Recognition of the toxin ParE1/3/4 by a nanobody

The target was ParE1/3/4, a toxin from Alphaproteobacteria, and the sequence used may represent one domain of the protein.

Target sequence: MKLRYSRGALADLEEIFSYIARDNPRAAARLVERIERVSSLIADQPYIGMVTRNARVRRFPIGNYLIVYEIDVDEVIIQYVRHGARRRPWEGER

The site lay on helices and combined the nonpolar residues Leu10, Leu13, Phe17, Ala21, Pro25, Ala29 and Val32 with Ser18, the acidic Glu14, Glu33 and Glu36, and the basic Arg22, Arg26, Arg30 and Arg37. The binder was a 117-residue nanobody, an antibody domain with the recognition loops CDR1, CDR2 and CDR3.

Starting binder: QVQLQESGGGLVQPGGSLRLSCAASGSVSGISFMGWYRQAPGKQRELVAAILTSGIIYYADSVKGRFTISRDNAKNTVYLQMNSLKPEDTAVYYCTAWISATDIQYWGQGTQVTVSS

Co-folded model of the target and the binder:
Amino acid sequence: MKLRYSRGALADLEEIFSYIARDNPRAAARLVERIERVSSLIADQPYIGMVTRNARVRRFPIGNYLIVYEIDVDEVIIQYVRHGARRRPWEGER
Amino acid sequence: QVQLQESGGGLVQPGGSLRLSCAASGSVSGISFMGWYRQAPGKQRELVAAILTSGIIYYADSVKGRFTISRDNAKNTVYLQMNSLKPEDTAVYYCTAWISATDIQYWGQGTQVTVSS
Repeated sequence: MKLRYSRGALADLEEIFSYIARDNPRAAARLVERIERVSSLIADQPYIGMVTRNARVRRFPIGNYLIVYEIDVDEVIIQYVRHGARRRPWEGER
Repeated sequence: QVQLQESGGGLVQPGGSLRLSCAASGSVSGISFMGWYRQAPGKQRELVAAILTSGIIYYADSVKGRFTISRDNAKNTVYLQMNSLKPEDTAVYYCTAWISATDIQYWGQGTQVTVSS
């Protein structure tokens, strides 16, 4: 399937990168690369993620992060990248 | 090996604009990100903006909303559009490219940006 990132997912990745890159830009880049590689795997195998209440939405864990994605007709859409089940440290109190 | 060729620095008044360019050549496959660092006198080099191969973009808080990074994949060239320049943006700006597989970071020679009345 095609792979697309929502504006929200791009913002999440930028915020994750910014949070880590303050101290370690290379580690930040490696994490984003890992998320991108796993996202490509999800596009090849869309049903490997955990089901949610929404039949079109699934979640896939990567370390301390969770990829939330939607399966649409011809594409997988990465909707969010969030910190596990815990508060997202880069968002503050949104 | 990767070679980086920078251009576009100069002297500009506060509120002005400049556009930096950086062309990568050599073994450019495997570049994981390209970006710009800057170093003001007496300060440590800081990451200003970066663009990953996938198009994911980072900006330092101090430049967000004023600077725009972009990439021309066909030319292996990144650009930094710098608008609303302030005296505190005065620095040597360095292009960088990083290859995660080898953990080697390449640097340009630097281009001076001076924002002064």

Residues are numbered sequentially along each chain, not by an antibody convention. All structures and binding outcomes here were computed, and none was measured. Each mutant was built on and compared with the best design so far, called the reference, which at first was the starting binder.

1. Histidine in place of Ser32, in the binder's CDR1, was predicted to be a loss for binding. The serine had formed a hydrogen bond with the target's Glu33, whereas the mutant could not be placed reliably on the toxin. Histidine can also donate a hydrogen bond, but its ring may have been too bulky for a position suited to a short hydroxyl.

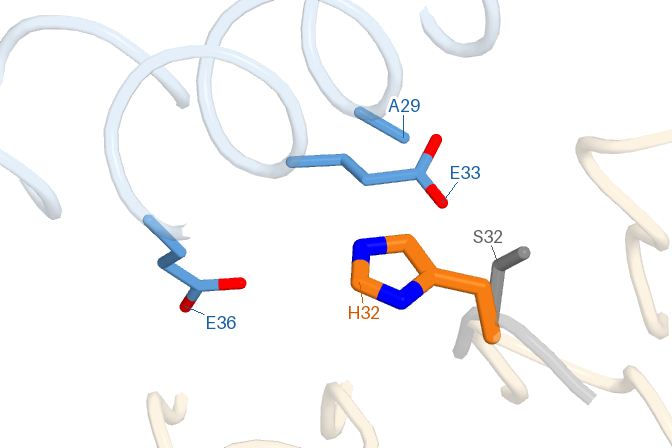
Histidine in place of Ser32 near the target's Ala29, Glu33 and Glu36, with the old side chain gray, the new one orange and target residues blue. These views use one predicted model apiece and draw its polar contacts as dashes; the discussion ignores those that don't recur across predictions.

2. The prediction for lysine in place of Tyr58, in CDR2, was weaker binding. The tyrosine had rested against the target's Phe17 and Ser18, and the mutant's binding geometry was uncertain. A flexible, charged chain was probably a poor replacement for a flat ring of the right size beside Phe17.

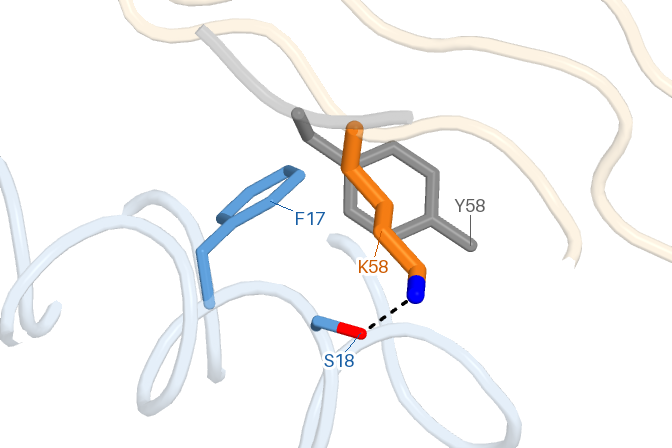
Lysine in place of Tyr58, with the target's Phe17 and Ser18.

3. Glutamine in place of Leu52, also in CDR2, greatly reduced modelled binding relative to the reference. Leucine had made a nonpolar contact with the target's Val32, and no dependable complex emerged without it. Glutamine is of similar size, but burying its amide against a hydrocarbon surface would cost hydrogen bonds to water with little in return.

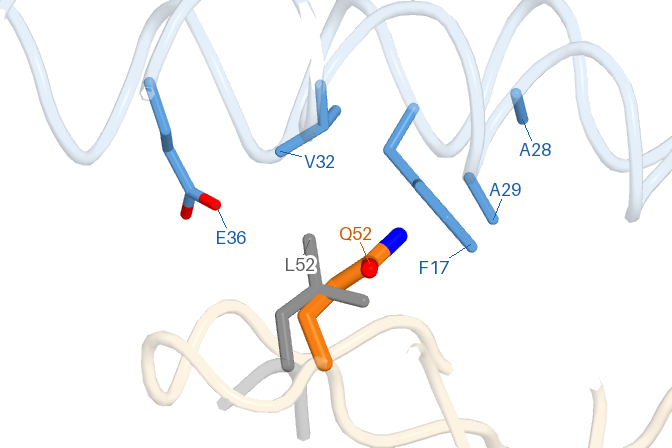
Glutamine in place of Leu52, with the target's Phe17, Ala28, Ala29, Val32 and Glu36.

4. With aspartate in place of Ser32, the binder ranked far below the reference in predicted binding. Its position on the toxin was unresolved. Where the CDR1 serine had offered a hydrogen bond donor to the target's Glu33, aspartate offered a negative charge, and repulsion between the carboxylates may explain why it fared worse than histidine.

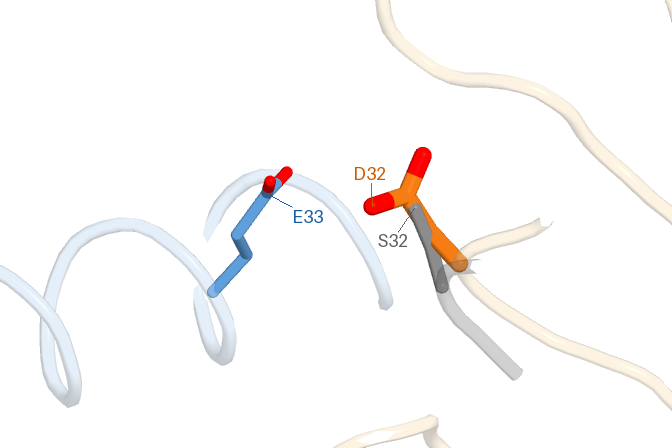
Aspartate in place of Ser32, with the target's Glu33.

5. When the binder took on phenylalanine in place of Leu52 and glutamine in place of Asp103, the computed result was a large loss of binding. In the reference, Leu52 had touched the target's Val32, and Asp103 of CDR3 had formed salt bridges with the target's Arg26 and Arg30. The mutant had no trustworthy binding geometry. The rigid ring may have fitted badly, and the neutral amide could not balance the arginines' charge, but the two effects could not be separated.

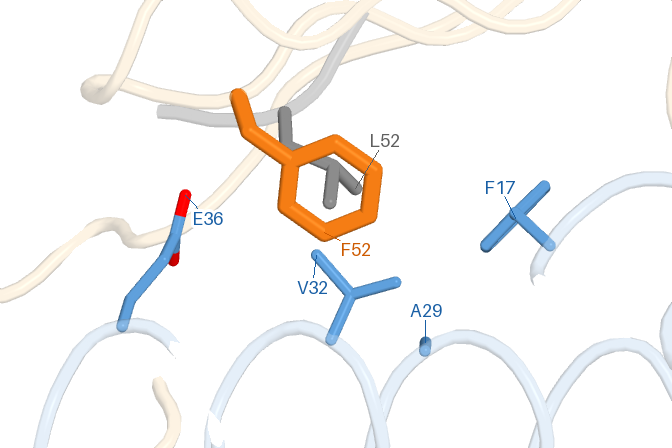
Phenylalanine in place of Leu52, with the target's Phe17, Ala29, Val32 and Glu36.

6. Aspartate in place of Leu52 was predicted to be a severe loss for binding. Again the mutant could not be positioned with confidence. The substitution exchanged the hydrocarbon that had met the target's Val32 for a carboxylate, which is costly to strip of water. Together with the glutamine result, this suggested a need for nonpolar packing here.

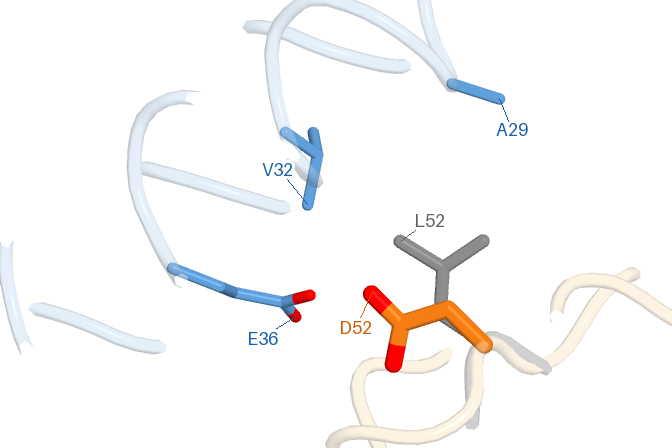
Aspartate in place of Leu52, laid onto the earlier design's pose, with the target's Ala29, Val32 and Glu36.

7. The prediction for tryptophan in place of Ile56, in CDR2, was a loss of binding. Isoleucine had nestled against the target's Leu10 and Leu13, while the mutant yielded no reliable complex. Both side chains are hydrophobic, so the difficulty probably lay in fitting a broad indole where a compact, branched chain had been.

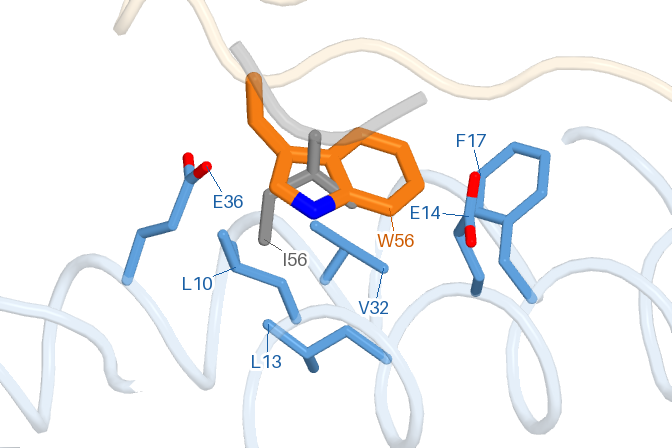
Tryptophan in place of Ile56, with the target's Leu10, Leu13, Glu14, Phe17, Val32 and Glu36.

8. Asparagine in place of Tyr59, together with tyrosine in place of Trp98, improved modelled binding relative to the reference. Position 59, in CDR2, made no persistent contact with the toxin before or after. In CDR3, Trp98 had lain against the target's Arg26, Ala29 and Arg30; tyrosine kept the packing with Arg26 and Ala29 and formed a hydrogen bond with Arg30. Elsewhere, the binder's Ala50 and Ile56 came against the target's Phe17, and its Leu52 reached Ala29. A smaller ring with a hydroxyl may have let the surfaces settle closer, although neither substitution was tested alone. Both were carried forward in the new reference.

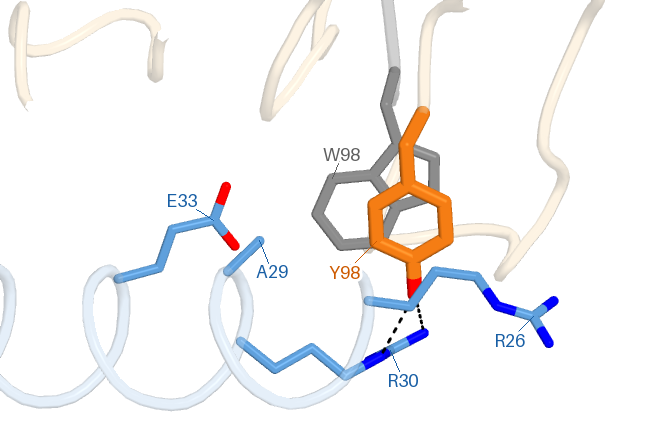
Tyrosine in place of Trp98, with the target's Arg26, Ala29, Arg30 and Glu33.

9. With tyrosine in place of Ser54, in CDR2, the binder ranked far below the reference in predicted binding. The serine had formed a hydrogen bond with the target's Glu36, but the tyrosine merely leaned against that residue. The binder's Leu52 also lost the target's Ala29, and its Asp61 lost a salt bridge with Arg22. Tyrosine carries its hydroxyl much farther from the backbone, so it probably overshot the carboxylate and displaced the loop.

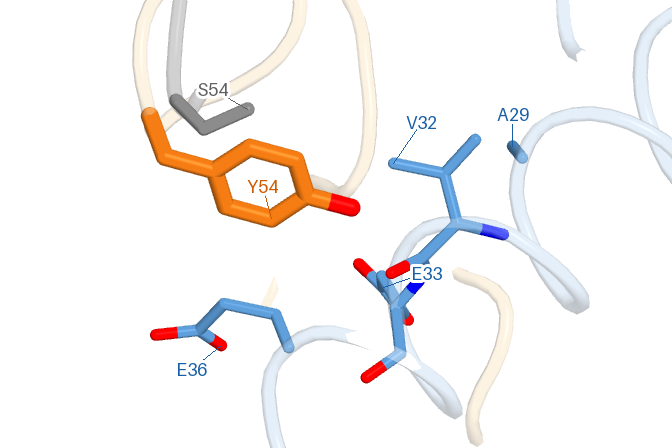
Tyrosine in place of Ser54, with the target's Ala29, Val32, Glu33 and Glu36.

10. When the binder took on glutamate in place of Gln105, in CDR3, the computed result was weaker binding. Glutamine had only grazed the target's Arg26, whereas glutamate packed against it and formed a salt bridge. Meanwhile the binder's Leu52 parted from the target's Ala29, and its Tyr58 from Arg22. Since Arg26 already had a partner in the binder's Asp103, another acid may have added too little to repay its loss of hydration.

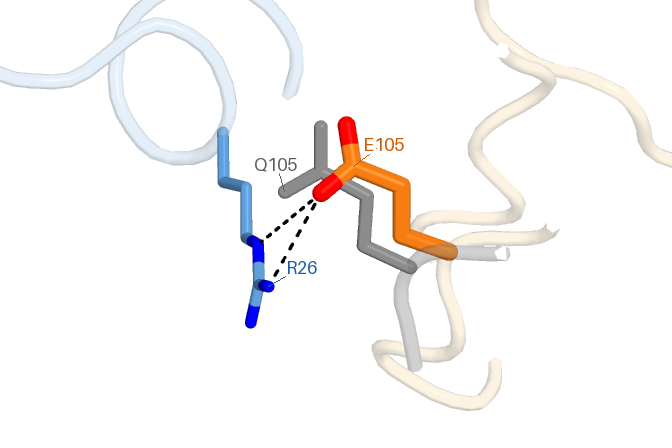
Glutamate in place of Gln105, with the target's Arg26.

11. Threonine in place of Val28, combined with arginine in place of Thr53, was predicted to leave binding about the same. Neither the CDR1 nor the CDR2 position engaged the toxin consistently in either design. The binder's Ala50, Leu52 and Tyr58 lost contact with the target's Phe17, Ala29 and Arg22 respectively, which suggested that these contacts could lapse at little cost. The reference was retained.

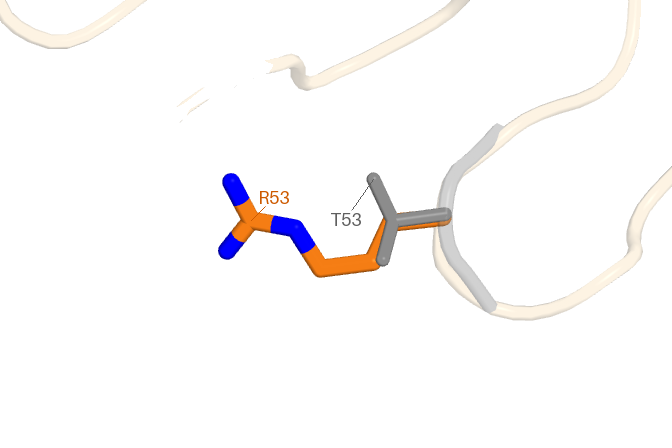
Arginine in place of Thr53, with no target residue close enough to be drawn.

12. The prediction for valine in place of Leu52 was a large loss of binding. In the reference, leucine spanned the target's Phe17, Ala29 and Val32, but valine only brushed Val32 and Glu36. The binder's Tyr58 also lost the target's Ala21, and its Asp103 lost the salt bridge with Arg26. Valine is one carbon shorter and branches nearer the backbone, so it probably left the patch unfilled. The position appeared to require leucine's reach and shape as well as its hydrophobicity.

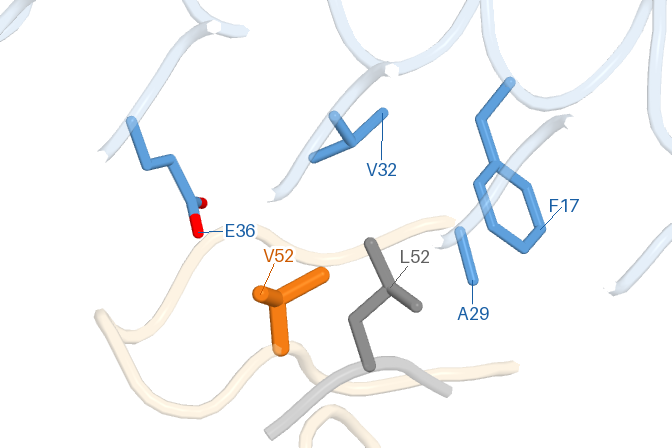
Valine in place of Leu52, with the target's Phe17, Ala29, Val32 and Glu36.

13. Tryptophan in place of Tyr58 sharply reduced modelled binding relative to the reference. Tyrosine had covered the target's Phe17, Ser18, Ala21 and Arg22. Tryptophan kept Phe17 and Ser18 and added a hydrogen bond to Ser18, but gave up Ala21 and Arg22. Although the binder's Gln105 gained packing with the target's Arg26, the Leu52 contact with Ala29 disappeared, as did the salt bridges from Asp61 to Arg22 and from Asp103 to Arg26. The larger ring may have shifted the whole binder; with the lysine result, this pointed to a need for tyrosine's particular shape.

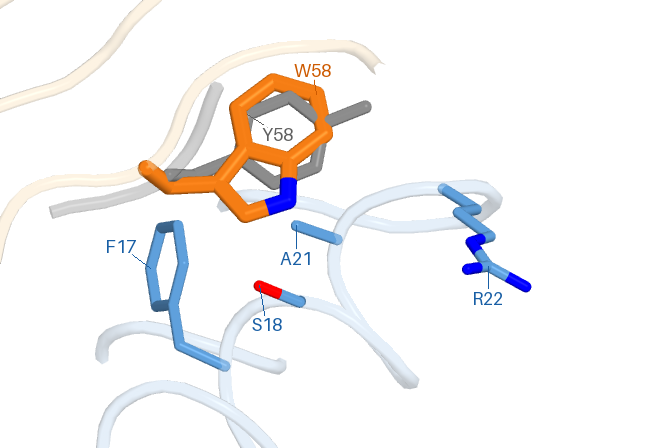
Tryptophan in place of Tyr58, with the target's Phe17, Ser18, Ala21 and Arg22.

14. With alanine in place of Ser32 and tyrosine in place of Gln105, the binder ranked far below the reference in predicted binding. No reliable arrangement of the complex was found. Alanine lacked the hydroxyl that had bonded to the target's Glu33, and tyrosine added bulk where glutamine had lightly met Arg26. The result agreed with the other losses at position 32, though either substitution could have been responsible.

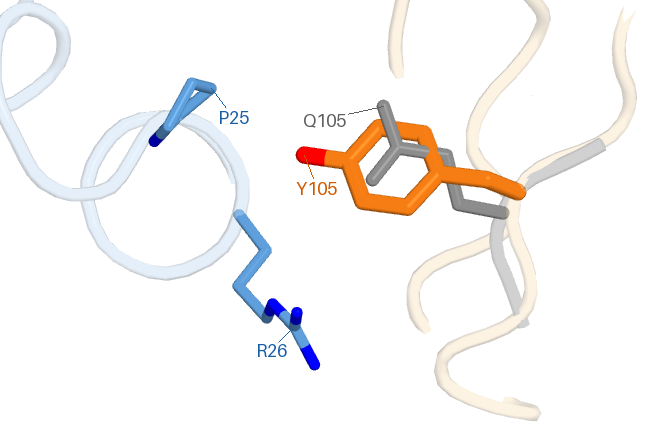
Tyrosine in place of Gln105, with the target's Pro25 and Arg26.

15. When the binder took on lysine in place of Ser100, in CDR3, the computed result was an improvement in binding. Lysine preserved the backbone hydrogen bond and the packing with the target's Arg30, and replaced serine's hydrogen bond to Glu33 with a salt bridge. The binder's Leu52 gained contact with Glu33, while its Asp61 lost the salt bridge with the target's Arg22 and its Tyr98 lost Ala29. The new charge pair apparently outweighed these losses and the nearby like charge of the target's Arg37. This mutant became the reference.

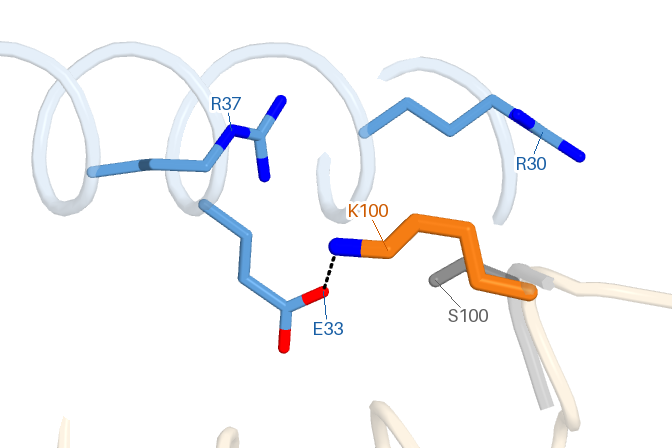
Lysine in place of Ser100, with the target's Arg30, Glu33 and Arg37.

16. Alanine in place of Ile57, in CDR2, was predicted to be a gain for binding. Isoleucine had made a backbone hydrogen bond with the target's Ser18, whereas alanine had only glancing contact with Glu14, Phe17 and Ser18. These contacts did not explain the gain. The substitution was kept.

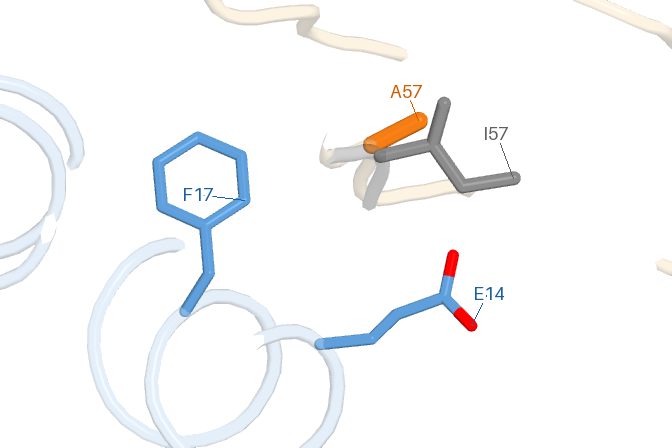
Alanine in place of Ile57, with the target's Glu14 and Phe17.

The best design overall was mutant 16, which carried Ala57, Asn59, Tyr98 and Lys100. Its predicted binding was far better than that of the starting binder, and its interface was modelled with confidence.

Final binder: QVQLQESGGGLVQPGGSLRLSCAASGSVSGISFMGWYRQAPGKQRELVAAILTSGIAYNADSVKGRFTISRDNAKNTVYLQMNSLKPEDTAVYYCTAYIKATDIQYWGQGTQVTVSS

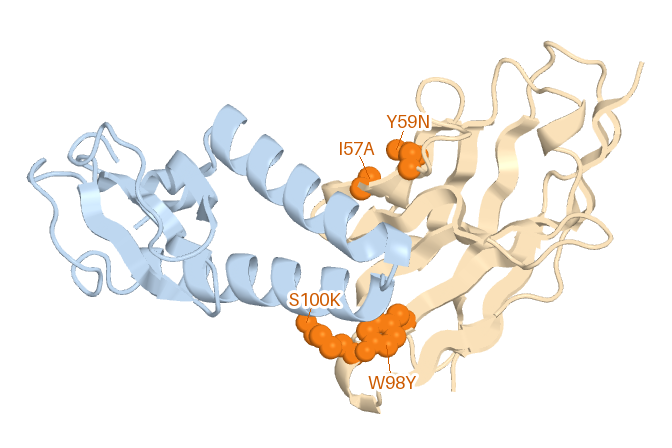
The whole final complex, with the target pale blue, the binder pale orange and the side chains that differ from the start as orange spheres.

For this target, the predictions favored a closely fitted nonpolar center supplied by CDR2. The binder's Leu52 covered the target's Phe17, Ala29 and Val32, its Ile56 met Leu13, Glu14 and Phe17, and its Tyr58 lay along Phe17, Ser18, Ala21 and Arg22. The binder's Phe33, Leu47 and Ala50 added packing but were never varied. Around this center, the predictions favored short hydroxyls at binder positions 32 and 54, facing the target's Glu33 and Glu36, lysine at 100 for Glu33, and a small side chain at 57. The target's Arg26 and Arg30 were served by Asp103 and Tyr98, although neither was tested in isolation, with a neutral Gln105 hydrogen bonded to Arg26.

The substitutions to avoid, by the same predictions, were polar or shorter side chains at binder position 52, tryptophan at 56 or 58, lysine at 58, rings at 32 or 54, and acids at 32 or 105. A new salt bridge or hydrogen bond did not by itself ensure better predicted binding, and the favored designs preserved the fit of the central side chains.